# Designing a minibinder against a Bifidobacterium protein

Our target is the abortive phage infection protein from Bifidobacterium.

Target sequence: MGRHDKPKSLKRSRGNRKEKTVIALFTEGEVTEVEYFNAIRRLPAIRERFRLDIEDLHGAPSKLMKAAIHMKRADKEVDQCWCVFDVEWPKSNPKAHHPGVEDVLRDADGRKGIECAVSNPTFELWLILHHKLERRALLNEKAEDERHQLDGSKGKSLDGVRGKIRYDGDWYVGNVSTACRNALKLNQLHENNANRFPENNPSSSVAHLMQVLGLDC

Starting binder: NREKLRRRYRFLSRKLIILWVNNEELYKKYHDKVFSLAAAYQENRGKDEKKAEEVLDKLEKLLEKMEKEDQ

Predicted complex (target, then binder):
Amino acid sequence: MGRHDKPKSLKRSRGNRKEKTVIALFTEGEVTEVEYFNAIRRLPAIRERFRLDIEDLHGAPSKLMKAAIHMKRADKEVDQCWCVFDVEWPKSNPKAHHPGVEDVLRDADGRKGIECAVSNPTFELWLILHHKLERRALLNEKAEDERHQLDGSKGKSLDGVRGKIRYDGDWYVGNVSTACRNALKLNQLHENNANRFPENNPSSSVAHLMQVLGLDC
Amino acid sequence: NREKLRRRYRFLSRKLIILWVNNEELYKKYHDKVFSLAAAYQENRGKDEKKAEEVLDKLEKLLEKMEKEDQ
């Protein structure tokens, strides 16, 4: 009895969930940022559906954008490239310093499959949003201090790494929904200025990347 | 196997991109040739693995040439 009425190759291909969405993240490469995205990548729901390639470039937003443009052209398997960067408000020079943040955002708007996830002032603000709604405009150093205090209040040792606070990436990725809701609330509080860089402090569009990854946002 | 060629291609692509973002003159000089080889790899992968590997060998040699010129 032949079951030949079923095309063998088509049935086997349809029965396999092997086609993952490929996302390349280009980041400035801070340890906390890389560890966070590695924790996201390890989630079973993420691993099942996505290949998340994290590229640590240690460069300005314009460098990240150039890399994304080249990657999209070079590798047809890459579905999206995301440039992950900060606006920055350093205490020593409180003006927003990443020249060309607006230029990079305009460049991304014109390019299918290239997106930006921007944190204002820094990625530390995105981490703070996992704990609470932070409404105050912050300098870089204040955001870092506040994040360290919030992690410390959970009983984590401050002596684990000299000069650096070890954080629990698994706790953070378990609280992504909270961070996303807080990021949306910040946009609402900014009203018409939610996309006015650099003045939209505090904010983070890392929440948009989490939505693309299908996390509950 | 095919997964090995994918990893190799991704490694080579990543190195090329890092090189180019740090050296615009190398991008201007070599991008056409690199993208031609990239297209040839994509054409042959999953179909003619030996040819795909030969294309990656050429791409690797081109990367080595660019790295030398970057110094």

Every structure and binding outcome here is computed by a prediction model rather than measured.

## Variant 1

We begin by changing the binder's E to K at position 3, R to K at 10, V to A at 21 and E to D at 24. Binder R10 forms salt bridges with target D53, D75 and E77, and V21 rests against target K63, K66 and A67. Both glutamates only graze the target.

This variant's predicted binding falls far below the running best, our starting design. No reliable pose emerges, so contacts cannot tell us why.

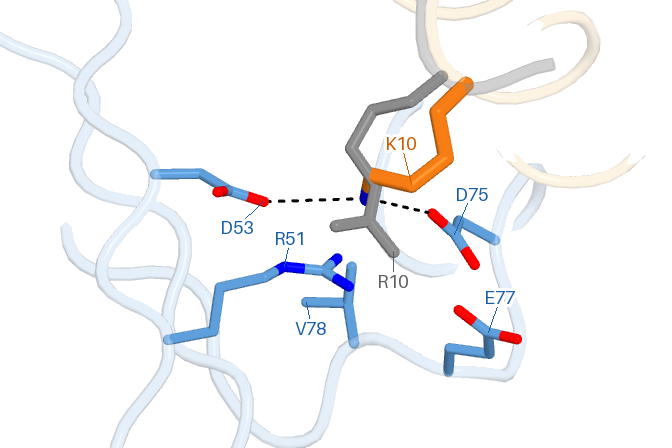
R to K at position 10, with the old side chain gray, the new one orange, and target R51, D53, D75 and E77 blue. Throughout, dashed lines are the polar contacts of just the one model drawn; the discussion ignores those that don't recur across predictions.

## Variant 2

Next come R to P at position 6, R to Q at 14, F to Y at 35 and R to Y at 45. Binder R6 and R45 pair with target E77, R14 with target E55, and F35 lies against target R73 and A74.

The prediction: a worse binder. Positions 6 and 45 disengage, binder Q14 hydrogen-bonds to target E55, and Y35 keeps its packing. Lost charge pairing, or proline straining the first helix, may be responsible.

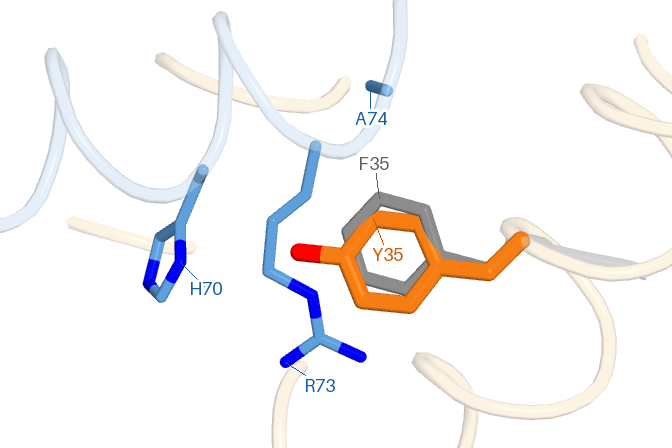
F to Y at position 35 near target H70, R73 and A74, with the old binder overlaid on the new pose.

## Variant 3

Now take I to Y at position 18, which skims target L57, and Y to E at 27, which leans on target H70.

Carrying these edits, the binder improves in predicted binding and becomes the running best. Binder E27 adds a salt bridge to target K66 and a hydrogen bond to H70, while binder R14 gains target M71 and D75. Position 18 still makes little contact, so the glutamate seems the likelier contributor, though neither edit is isolated.

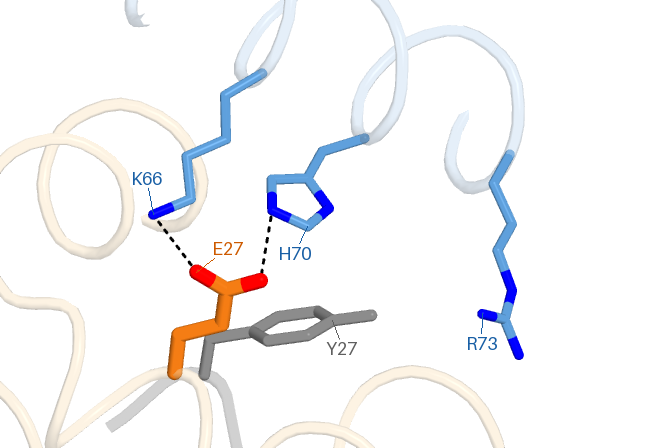
Y to E at position 27, beside target K66, H70 and R73.

## Variant 4

We try Y to Q at position 18, E to Y at 27, F to M at 35 and R to S at 45. On the target, these positions respectively skim L57, hold K66 and H70, cover R73 and A74, and pair with E77.

Swapping these in is expected to leave a far weaker binder. Positions 27 and 45 let go, binder M35 loses target A74, and binder R14 loses target D75. Giving up the glutamate's bonds probably contributes.

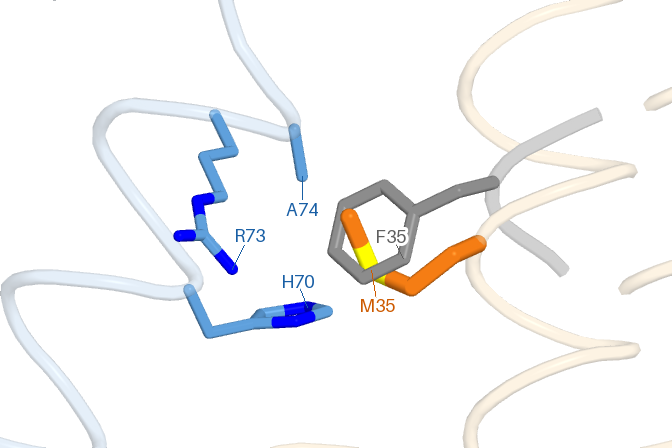
F to M at position 35, beside target H70, R73 and A74.

## Variant 5

Consider R to K at position 6, R to H at 14, Q to H at 42 and R to N at 45. Binder R6 and R45 pair with target E77, R14 bridges target D53, E55 and D75, and Q42 hydrogen-bonds to the backbone of target A74.

This form is modelled to grip the target far less tightly. Binder K6 keeps its salt bridge, but the other bonds disappear. A short, mostly neutral histidine at 14 presumably cannot satisfy that acidic cluster.

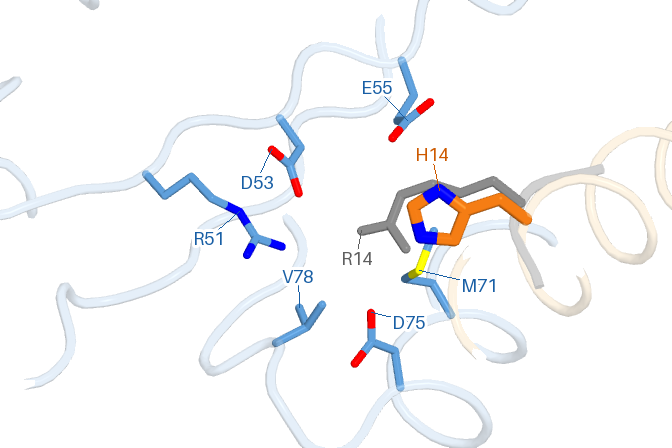
R to H at position 14, among target D53, E55, M71 and D75.

## Variant 6

Here we change R to I at position 6, a partner of target E77, and Y to E at 18, which brushes target L57.

The computed complex appears less stable than the running best. Binder I6 hardly reaches target E77, E18 makes no lasting contact, and Q42 leaves target K76. The missing salt bridge may matter, as may adding an acid near an acidic surface.

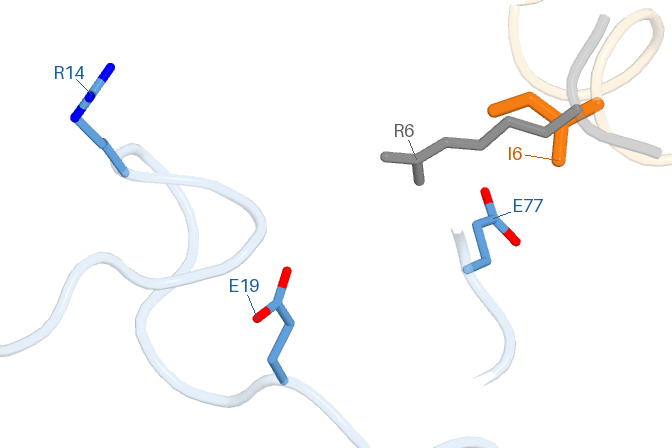
R to I at position 6, with the target's own R14, E19 and E77.

## Variant 7

What about L to I at position 16 and R to V at 45? Binder L16 has no regular target partner, while R45, in a loop, pairs with target E77.

This variant's predicted binding outperforms the running best, and we keep both edits. Neither new residue holds the target, so the contacts leave the gain unexplained. The loop's salt bridge does look dispensable.

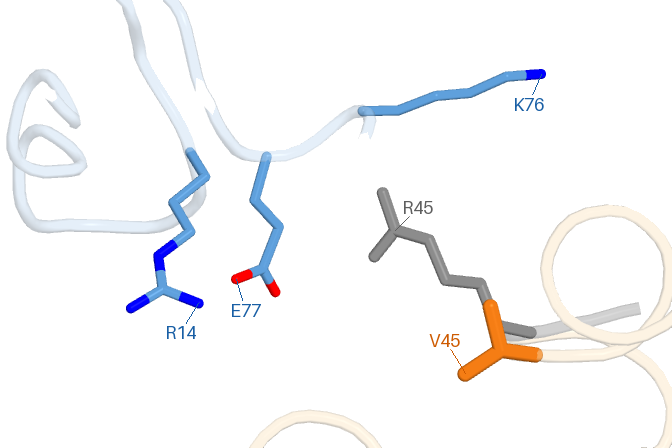
R to V at position 45, with the target's R14, K76 and E77.

## Variant 8

We turn to Y to V at position 18 and V to W at 21. Binder Y18 now sits against target L57, and V21 against target K63 and A67.

For this pair, the prediction is a much worse binder. Its placement is uncertain, so we can only suspect that tryptophan is too bulky or that the tyrosine is missed.

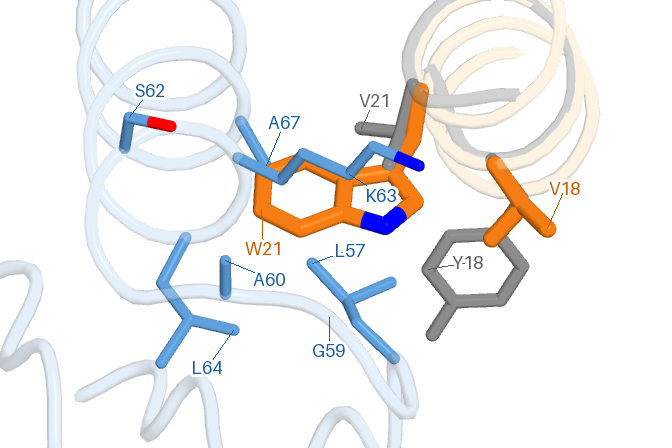
V to W at position 21 and Y to V at 18, overlaid on the earlier pose near target L57, K63 and A67.

## Variant 9

Take R to M at position 10 and F to Y at 35. Binder R10 pairs with target E77 but sits near the like-charged target R51; F35 covers target H70, R73 and A74.

With these edits, predicted binding is impaired relative to the running best. Binder M10 meets target M71 and D75, and Y35 hydrogen-bonds to target H70. But binder R14 loses those same M71 and D75 contacts, suggesting that methionine displaces it while also sacrificing a salt bridge.

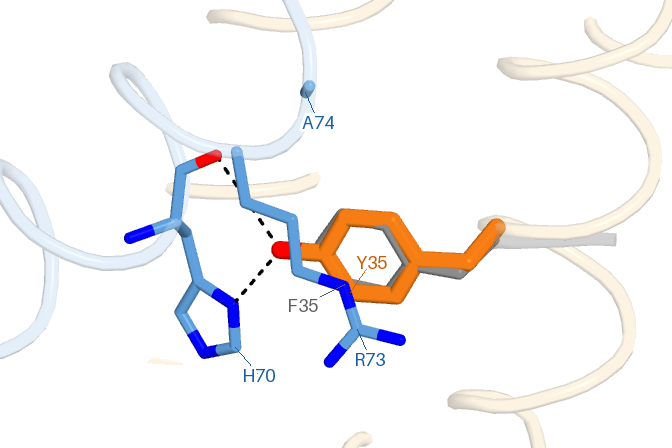
F to Y at position 35, beside target H70, R73 and A74.

## Variant 10

Now we combine R to L at position 14, I to T at 17, E to F at 27 and Q to F at 42. On the target, position 14 holds the acidic cluster, 17 nestles against A67, H70 and M71, 27 bonds to K66 and H70, and 42 meets A74 and K76.

These swaps are predicted to leave a much weaker binder. The pose shifts, positions 14 and 27 lose their salt bridges, and binder T17 loses target M71. Greasy side chains seem poor replacements for those charges.

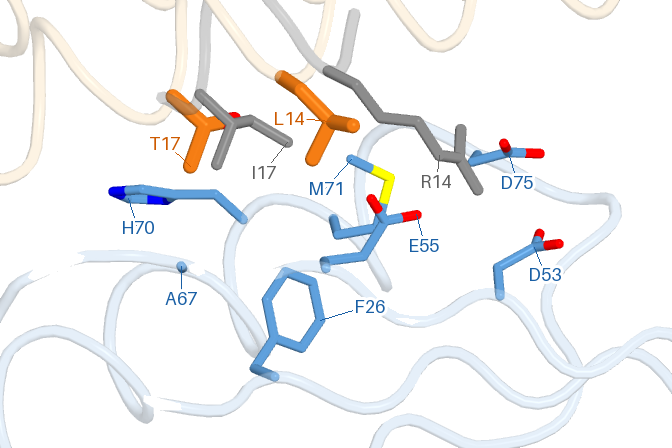
R to L at position 14 and I to T at 17, near target E55, A67, H70 and M71.

## Variant 11

Next are R to Q at position 6, Y to A at 9, E to D at 27 and Q to N at 42. Their target partners are, respectively, E77; A74 and D75; K66 and H70; and A74 and K76.

This form's predicted grip is far looser. Positions 6 and 27 lose their salt bridges, 9 loses contact, and 42 loses its backbone hydrogen bond. Every replacement is shorter, so reach may be the problem: aspartate keeps the charge yet misses target K66.

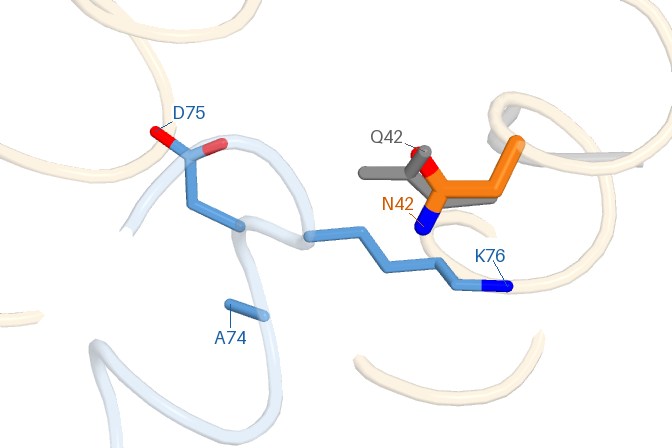
Q to N at position 42, beside target A74, D75 and K76.

## Variant 12

We try R to H at position 14, I to V at 17, V to I at 21 and E to M at 24. Binder R14 holds the acidic cluster, I17 and V21 share target A67, and E24 grazes target K66.

The modelled complex appears far less stable than the running best. Binder I21 adds target L57 and M24 stays peripheral, but V17 loses target H70, and H14 trades its salt bridges for a hydrogen bond to target E55. Again, the lost arginine is a likely cause.

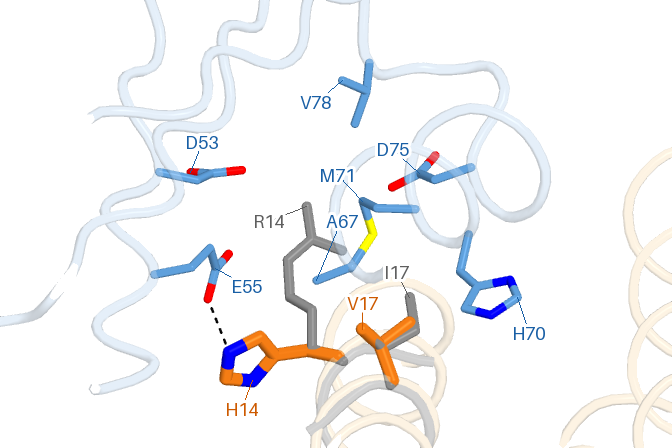
R to H at position 14 and I to V at 17, near target D53, E55, H70 and M71.

## Variant 13

Consider I to K at position 17, Y to S at 18, V to A at 21 and E to K at 24. The first three together cover target L57, K63, A67, H70 and M71, while the fourth skims target K66.

Predicted binding greatly underperforms the running best. Without a trustworthy pose, we can only infer that shrinking this nonpolar face and putting a charge into it spoils the fit.

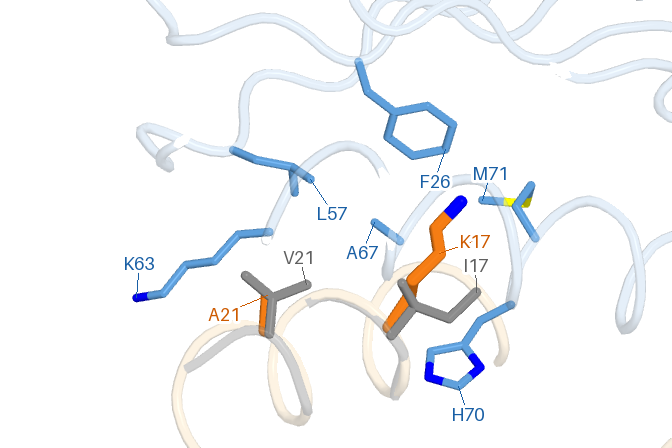
I to K at position 17 and V to A at 21, overlaid on the earlier pose near target K63, A67, H70 and M71.

## Variant 14

Now take R to Q at position 6, which pairs with target E77, and E to K at 27, which bonds to target K66 and H70.

The computed result: a far worse binder. Binder Q6 manages a hydrogen bond to target E77, but K27 disengages and binder R14 loses target D75. Plausibly, target K66 repels the new lysine.

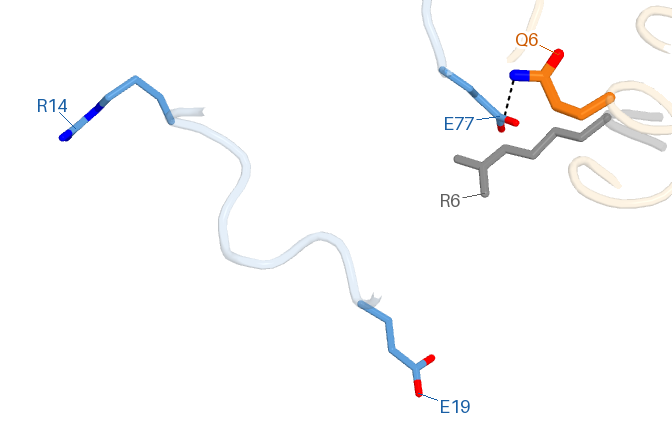
R to Q at position 6, with the target's R14, E19 and E77.

## Variant 15

Here we change Y to W at position 9, Y to H at 30, A to F at 38 and E to D at 43. Only binder Y9 consistently touches the target, lying against A74 and D75 and hydrogen-bonding to the A74 backbone.

Carrying these edits, the binder improves in predicted binding and takes over as the running best. Binder W9 keeps the packing without the hydrogen bond, F38 reaches target A74, and D43 pairs with target K76. Binder Q42 moves its hydrogen bond to that lysine's backbone, and position 30 stays uninvolved. Broader coverage of this patch may explain the gain, though no single edit can claim it.

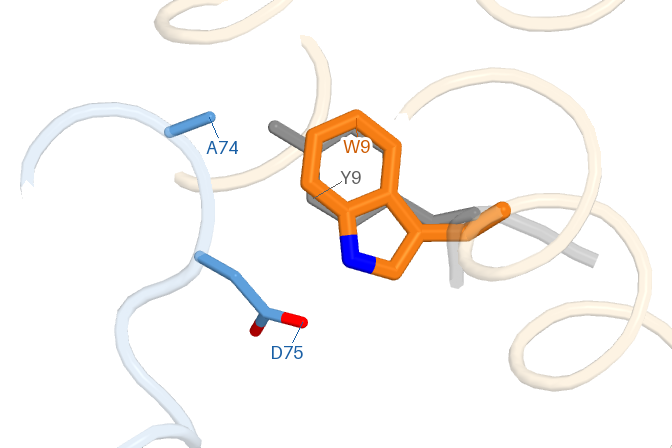
Y to W at position 9, beside target A74 and D75.

## Variant 16

We try I to A at position 17 and Y to Q at 18. Binder I17 rests on target A67, H70 and M71, while Y18 touches target L57 and now hydrogen-bonds to target E55.

This form is predicted to hold the target far less tightly. No dependable pose results, though lost nonpolar bulk is a reasonable suspect.

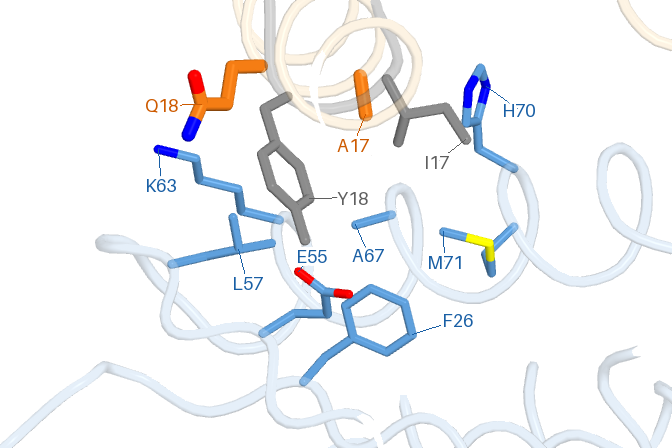
I to A at position 17 and Y to Q at 18, near target E55, L57, A67, H70 and M71.

## What this target wants

Our overall best is variant 15, which also carries the edits of variants 3 and 7 and is predicted to bind far better than the start.

Final binder: NREKLRRRWRFLSRKIIYLWVNNEELEKKHHDKVFSLFAAYQDNVGKDEKKAEEVLDKLEKLLEKMEKEDQ

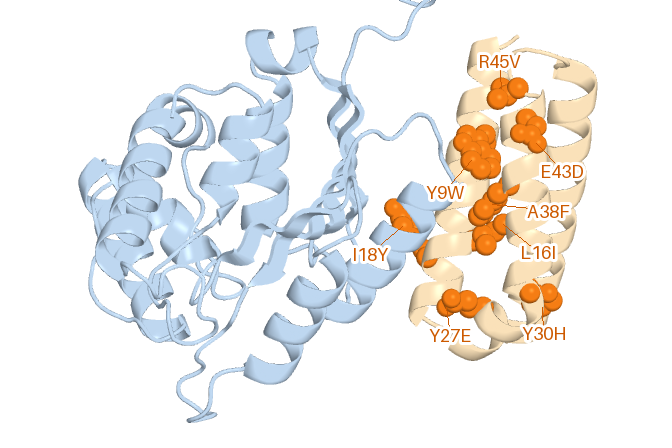
The final complex, with the target pale blue, the binder pale orange and side chains that differ from the start as orange spheres.

Because edits always come in groups, our lessons about single positions are inferences. On the binder's first helix, the predictions favor arginines facing acids: R14 for target D53, E55 and D75, and R6 and R10 for target E77. They also favor nonpolar I17 and V21 around target A67, with Y18 against target E55 and L57.

On the second helix, they favor glutamate at 27, long enough to reach target K66 and H70, and Q42 and D43 for target K76. Aromatic rings from both helices, at 9, 35 and 38, surround target A74.

The predictions argue against removing the charge at 14, shortening or reversing the acid at 27, and making 17 smaller or polar. Every variant that replaces the valine at 21 also fares badly, whereas the arginine at 45 appears expendable.